Client: A leucine in a loop of my target, dihydrofolate reductase from Pseudomonadota, stands out because so much of my 77-residue minibinder gathers around it.

The target is: MSKITLIVAMNKERVIGTNNQLPWHIPEDLAYFKQVTLGKPIIMGRKTFESIGRVLPGRKNIVISNKGYQHEGVVCYSSLQNALDDNTTYEEICIIGGGQIFAEAIKFAGTIHITEVECDVTNPCAWFPALDPKVWQFNIIKEFVSSSGIKCIIKEYHKYDSN

The starting binder is: MNRFIDEKFEEIRRAIDNGSDEELLEELKDLFALILMAAMMPDQKDYKRELEELAKEMAERRGISEEKIEEAKDEVF

Consultant: That is target L22, which meets binder N2, L34, A38 and M41. Every structure and outcome here reflects a computed picture of the interface, and none is an experimental measurement. Each round is compared with the template, meaning the best design so far.

Client: Round 1 is L34I+F77Q. Binder L34 rests on target L22 and H25, while F77 lies against target I52, R54 and L56, its backbone hydrogen-bonded to R59.

Consultant: The pair is a large predicted loss, leaving no reliable binding pose. Branching near the helix backbone may fit badly, or glutamine may cover the greasy patch poorly; the effects can't be separated.

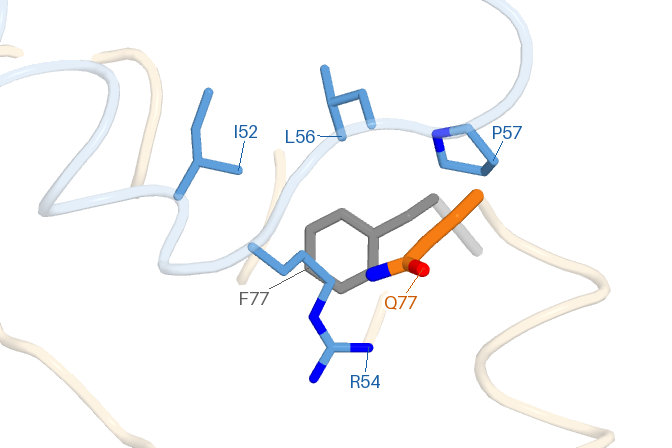
F77Q beside target I52, R54, L56 and P57, with the old side chain gray, the new one orange and target residues blue. In every panel, a dashed line is a polar contact in that particular model; the text counts only contacts that most of the models share.

Client: Round 2 is A33Y+M40Y. Binder A33 grazes target L30, and M40 sits against target F33.

Consultant: This is a far poorer predicted binder, with no dependable placement. Either rigid ring could crowd the face of the binder's second helix that meets the target.

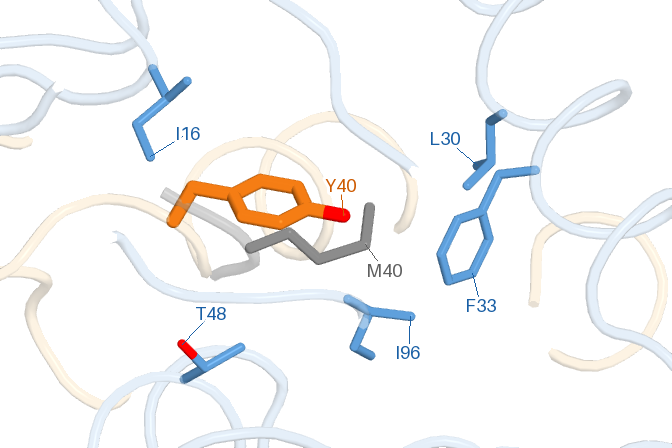
M40Y among target I16, L30, F33, T48 and I96.

Client: What about round 3, K45L+K73F? These lysines lightly brush target S51 and R54, respectively.

Consultant: It is computed to be unfavorable, and the pose becomes uncertain. Such faint contacts don't explain it, though hydrophobic groups may be ill suited to partly exposed positions.

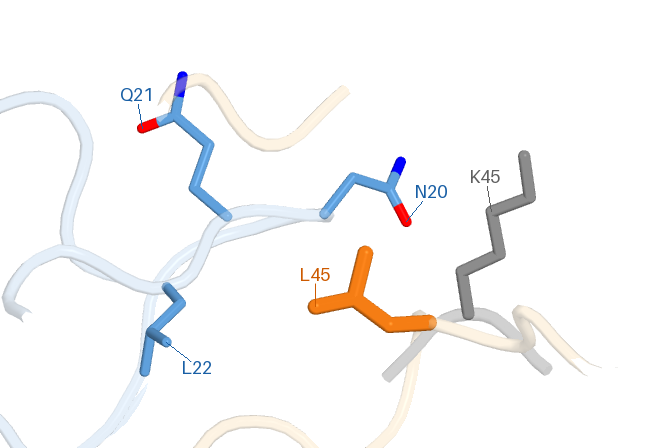
K45L near target N20, Q21 and L22.

Client: Round 4 is A39Q+M41I. Binder A39 nestles against target S51 and I52, and M41 against target L22, P23 and W24.

Consultant: The predicted loss is large, and no clear pose emerges. Glutamine may need more room than alanine leaves, or isoleucine may lack methionine's flexible reach.

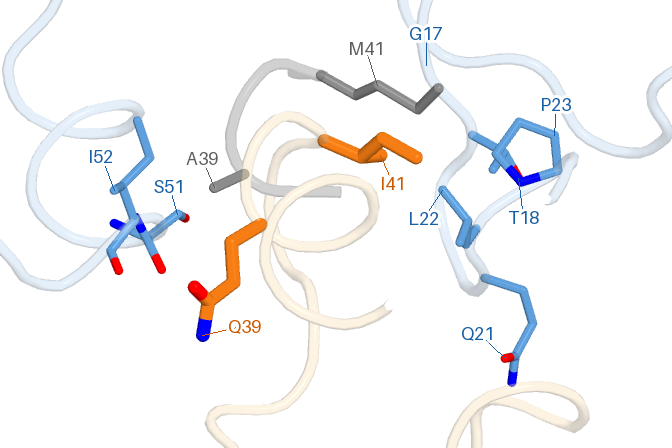
A39Q+M41I with target G17, T18, Q21, L22, P23, S51 and I52.

Client: Round 5 tries A33F alone, at the alanine that skims target L30.

Consultant: That makes a poorer predicted binder, again without a trustworthy pose. An aromatic ring is probably too bulky here, which could also account for part of round 2.

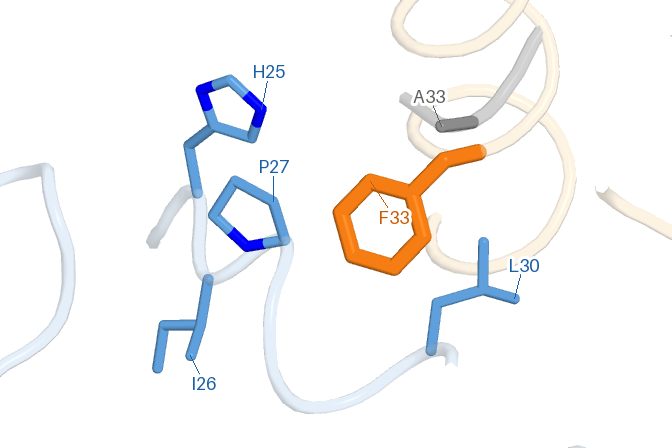
A33F beside target H25, I26, P27 and L30.

Client: Round 6 is F4A, removing a ring that leans on target W24 and H25.

Consultant: The prediction is about level, so the starting design remains the template. Alanine makes no lasting contact. Binder M37 picks up target W24 and M41 picks up G17, among other shifts that may compensate.

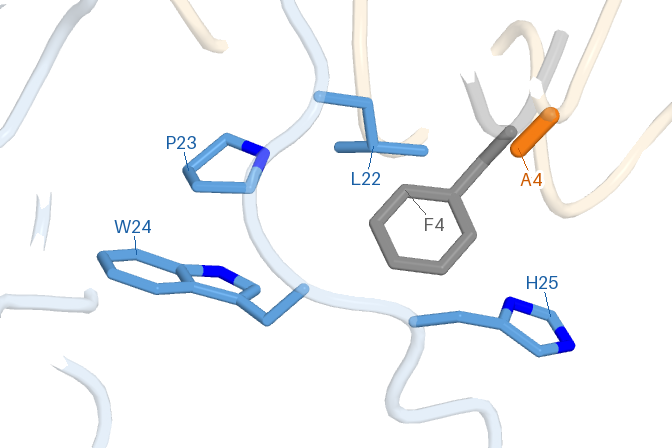
F4A near target L22, P23, W24 and H25.

Client: Round 7 is D43G, in a binder loop where the aspartate only just reaches target C125.

Consultant: It is a predicted gain and becomes the template. Binder G43 and P42 form backbone-to-backbone hydrogen bonds with target N20 and T18, respectively, and binder Q44 also bonds to T18. Glycine's flexibility probably lets the two loops settle together.

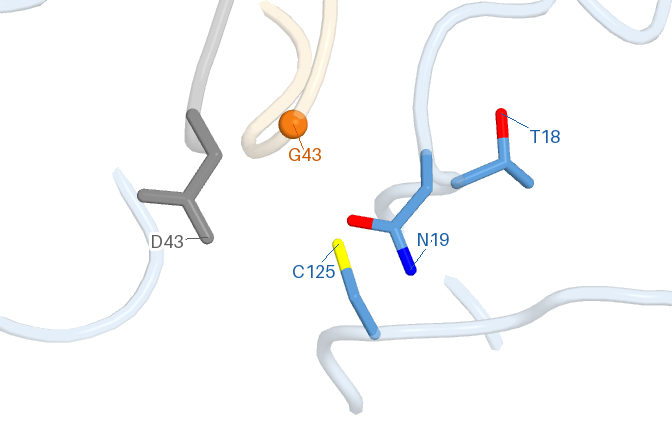
D43G with target T18, N19 and C125.

Client: Round 8 is F4Y, back at the ring against target W24 and H25.

Consultant: Little changes in the prediction, and the edit isn't kept. Tyrosine holds both contacts and adds target L22. With alanine also tolerated, this position seems to contribute little.

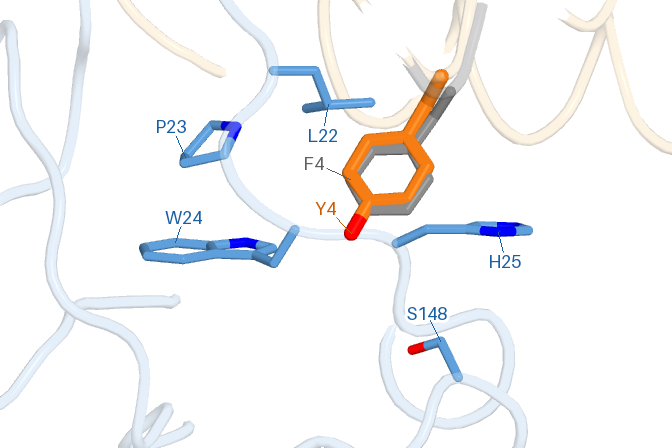
F4Y beside target L22, P23, W24, H25 and S148.

Client: Round 9 is A33E+E70T. Binder A33 is at the edge of target L30, and E70 has a salt bridge to target R54.

Consultant: The pair is computed to be neutral, so the template stays. E33 settles against target L30, while T70 loses the salt bridge. A benefit and a cost may cancel, or both may be negligible.

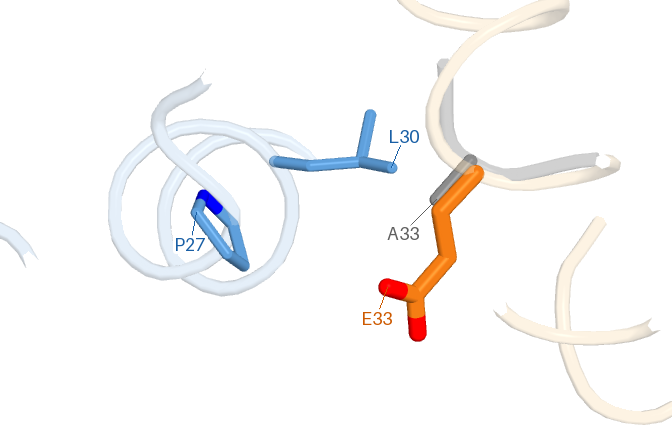
A33E near target P27 and L30.

Client: Round 10 is N2S. In the template, that asparagine rests on target L22.

Consultant: Predicted binding is much the same, and N2 stays. Serine only brushes target Q21 and L22, while binder M37 gains contact with L22. The binder's tip apparently bears little load.

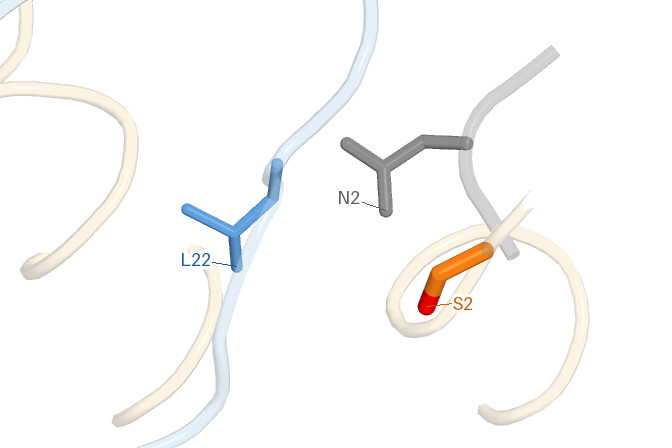
N2S near target L22, with the old binder overlaid on the new pose.

Client: Round 11 is Y47F+K73R. Binder Y47 has no consistent target contact, and K73 lies along target R54.

Consultant: This is a better predicted binder, and both edits enter the template. F47 now meets target L22, as does binder M37, while N2 and I5 let go of it. R73 still lies along target R54, despite their like charges. Shedding the hydroxyl plausibly helps the ring join the nonpolar cluster, but neither edit is tested alone.

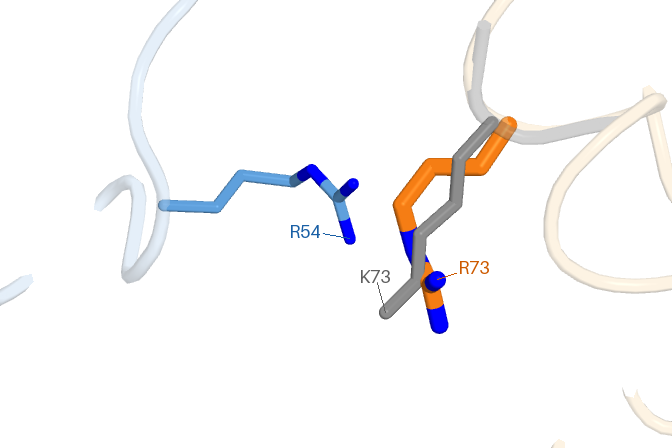
K73R beside target R54.

Client: Round 12 is A33M. The alanine now has glancing contact with target H25 and L30.

Consultant: The computed result is a tie, and the template stands. Methionine reaches target P27 and L30. A flexible chain seems to fit where phenylalanine doesn't, though the extra packing brings no evident benefit.

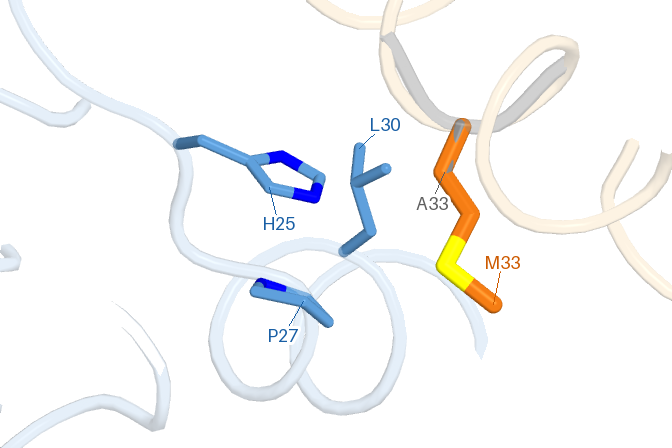
A33M with target H25, P27 and L30.

Client: Round 13 is D30E, lengthening an aspartate that scarcely reaches target H25.

Consultant: There is no real predicted change, so D30 remains. Glutamate does hydrogen-bond to target H25, but the cost of ordering a longer chain and displacing water may offset that.

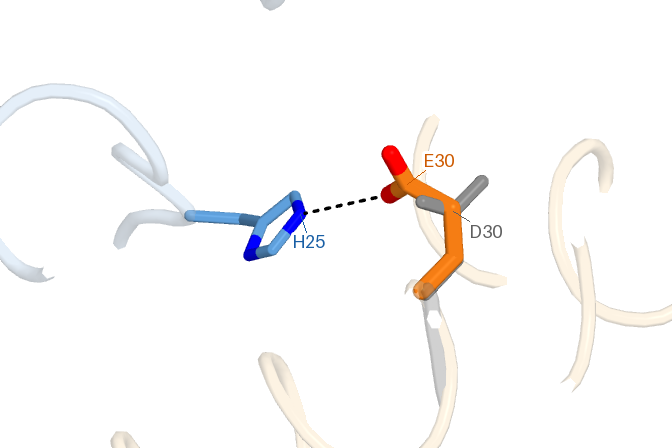
D30E beside target H25.

Client: Round 14 is Q44N. The glutamine hydrogen-bonds to target T18 and to the backbone at T18 and L22, and lies against Q21 and L22.

Consultant: That is a predicted loss, and Q44 stays. Asparagine still bonds to target T18 and the backbone at Q21 and L22, but loses the T18 backbone bond and the packing against L22. Binder M41 also leaves L22. Glutamine's extra length likely fits this loop better, even though binder D46 gains bonds to target N20 in the variant.

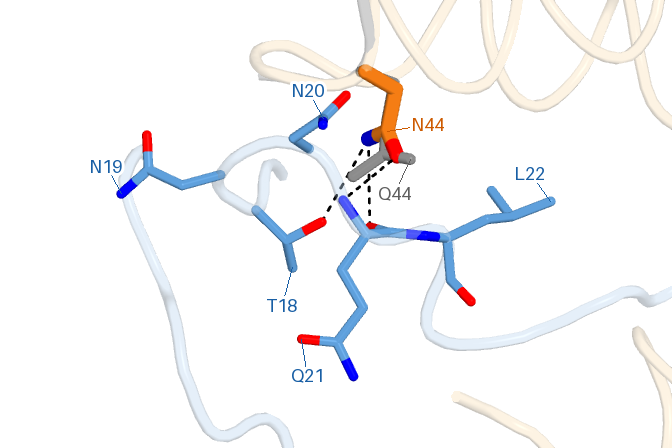
Q44N along target T18, N19, N20, Q21 and L22.

Client: Round 15 is A33E+F77Y. Binder A33 grazes target H25 and L30; F77 covers target I52, R54 and L56 and bonds through its backbone to R59.

Consultant: Together they are computed to be favorable, giving a new template. E33 hydrogen-bonds to target H25 and rests on L30, while Y77 retains the phenylalanine's contacts. The new bond is a plausible cause, but A33E is also part of the neutral round 9, so the credit stays with the pair.

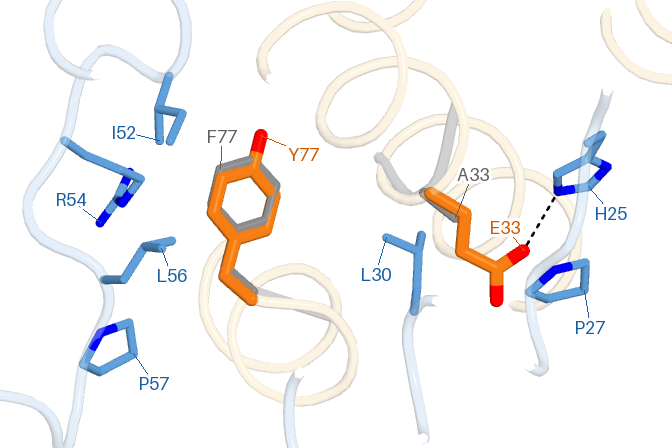
A33E+F77Y with target H25, P27, L30, I52, R54, L56 and P57.

Client: Round 16 is M37Q. The methionine sits among target L22, W24, H25 and L30.

Consultant: The prediction holds about steady, and M37 is retained. Glutamine keeps the packing with target L22, W24 and L30 and bonds to the backbone of W24 and I26, perhaps trading hydrophobic burial evenly for hydrogen bonds.

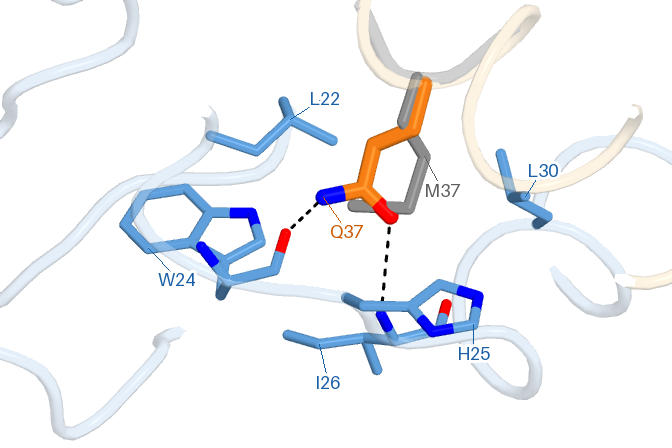
M37Q among target L22, W24, H25, I26 and L30.

Client: Which design is best overall?

Consultant: The one carrying A33E+D43G+Y47F+K73R+F77Y, a far better predicted binder than the start, with a confidently modelled interface.

Its sequence is: MNRFIDEKFEEIRRAIDNGSDEELLEELKDLFELILMAAMMPGQKDFKRELEELAKEMAERRGISEEKIEEARDEVY

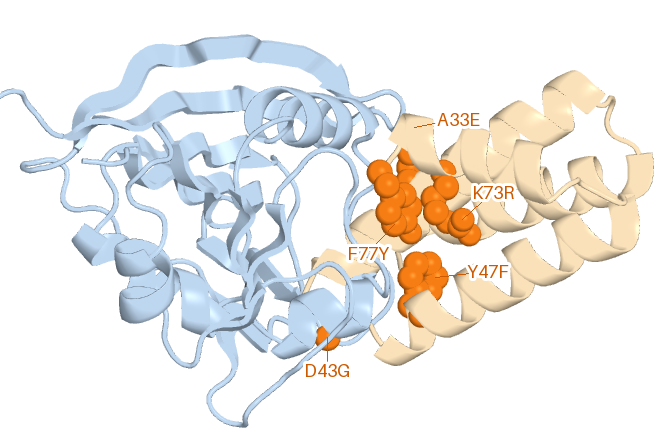
The whole final complex, with the target pale blue, the binder pale orange and side chains that differ from the start as orange spheres.

Client: So what does this target want from a binder?

Consultant: The predictions favor nonpolar side chains around target L22, supplied by binder L34, M37, A38, M41 and F47, with glutamine tolerated at 37. Binder L36, A39 and M40 extend that surface over target L30, F33 and I52. The clearest single-edit evidence concerns the binder loop facing target T18 to L22, which does better with flexible glycine at 43 and glutamine's reach at 44.

The favored design also has an aromatic ring at binder 77 against target I52, R54 and L56, and glutamate at binder 33 beside target H25, though both are judged only through paired edits. The edits tried at binder 2, 4 and 30 make little difference, even when they add contacts.

The predictions argue against an aromatic ring at binder 33 or a shorter amide at 44. They also disfavor L34I+F77Q, A33Y+M40Y, A39Q+M41I and K45L+K73F, without showing how much each partner is to blame.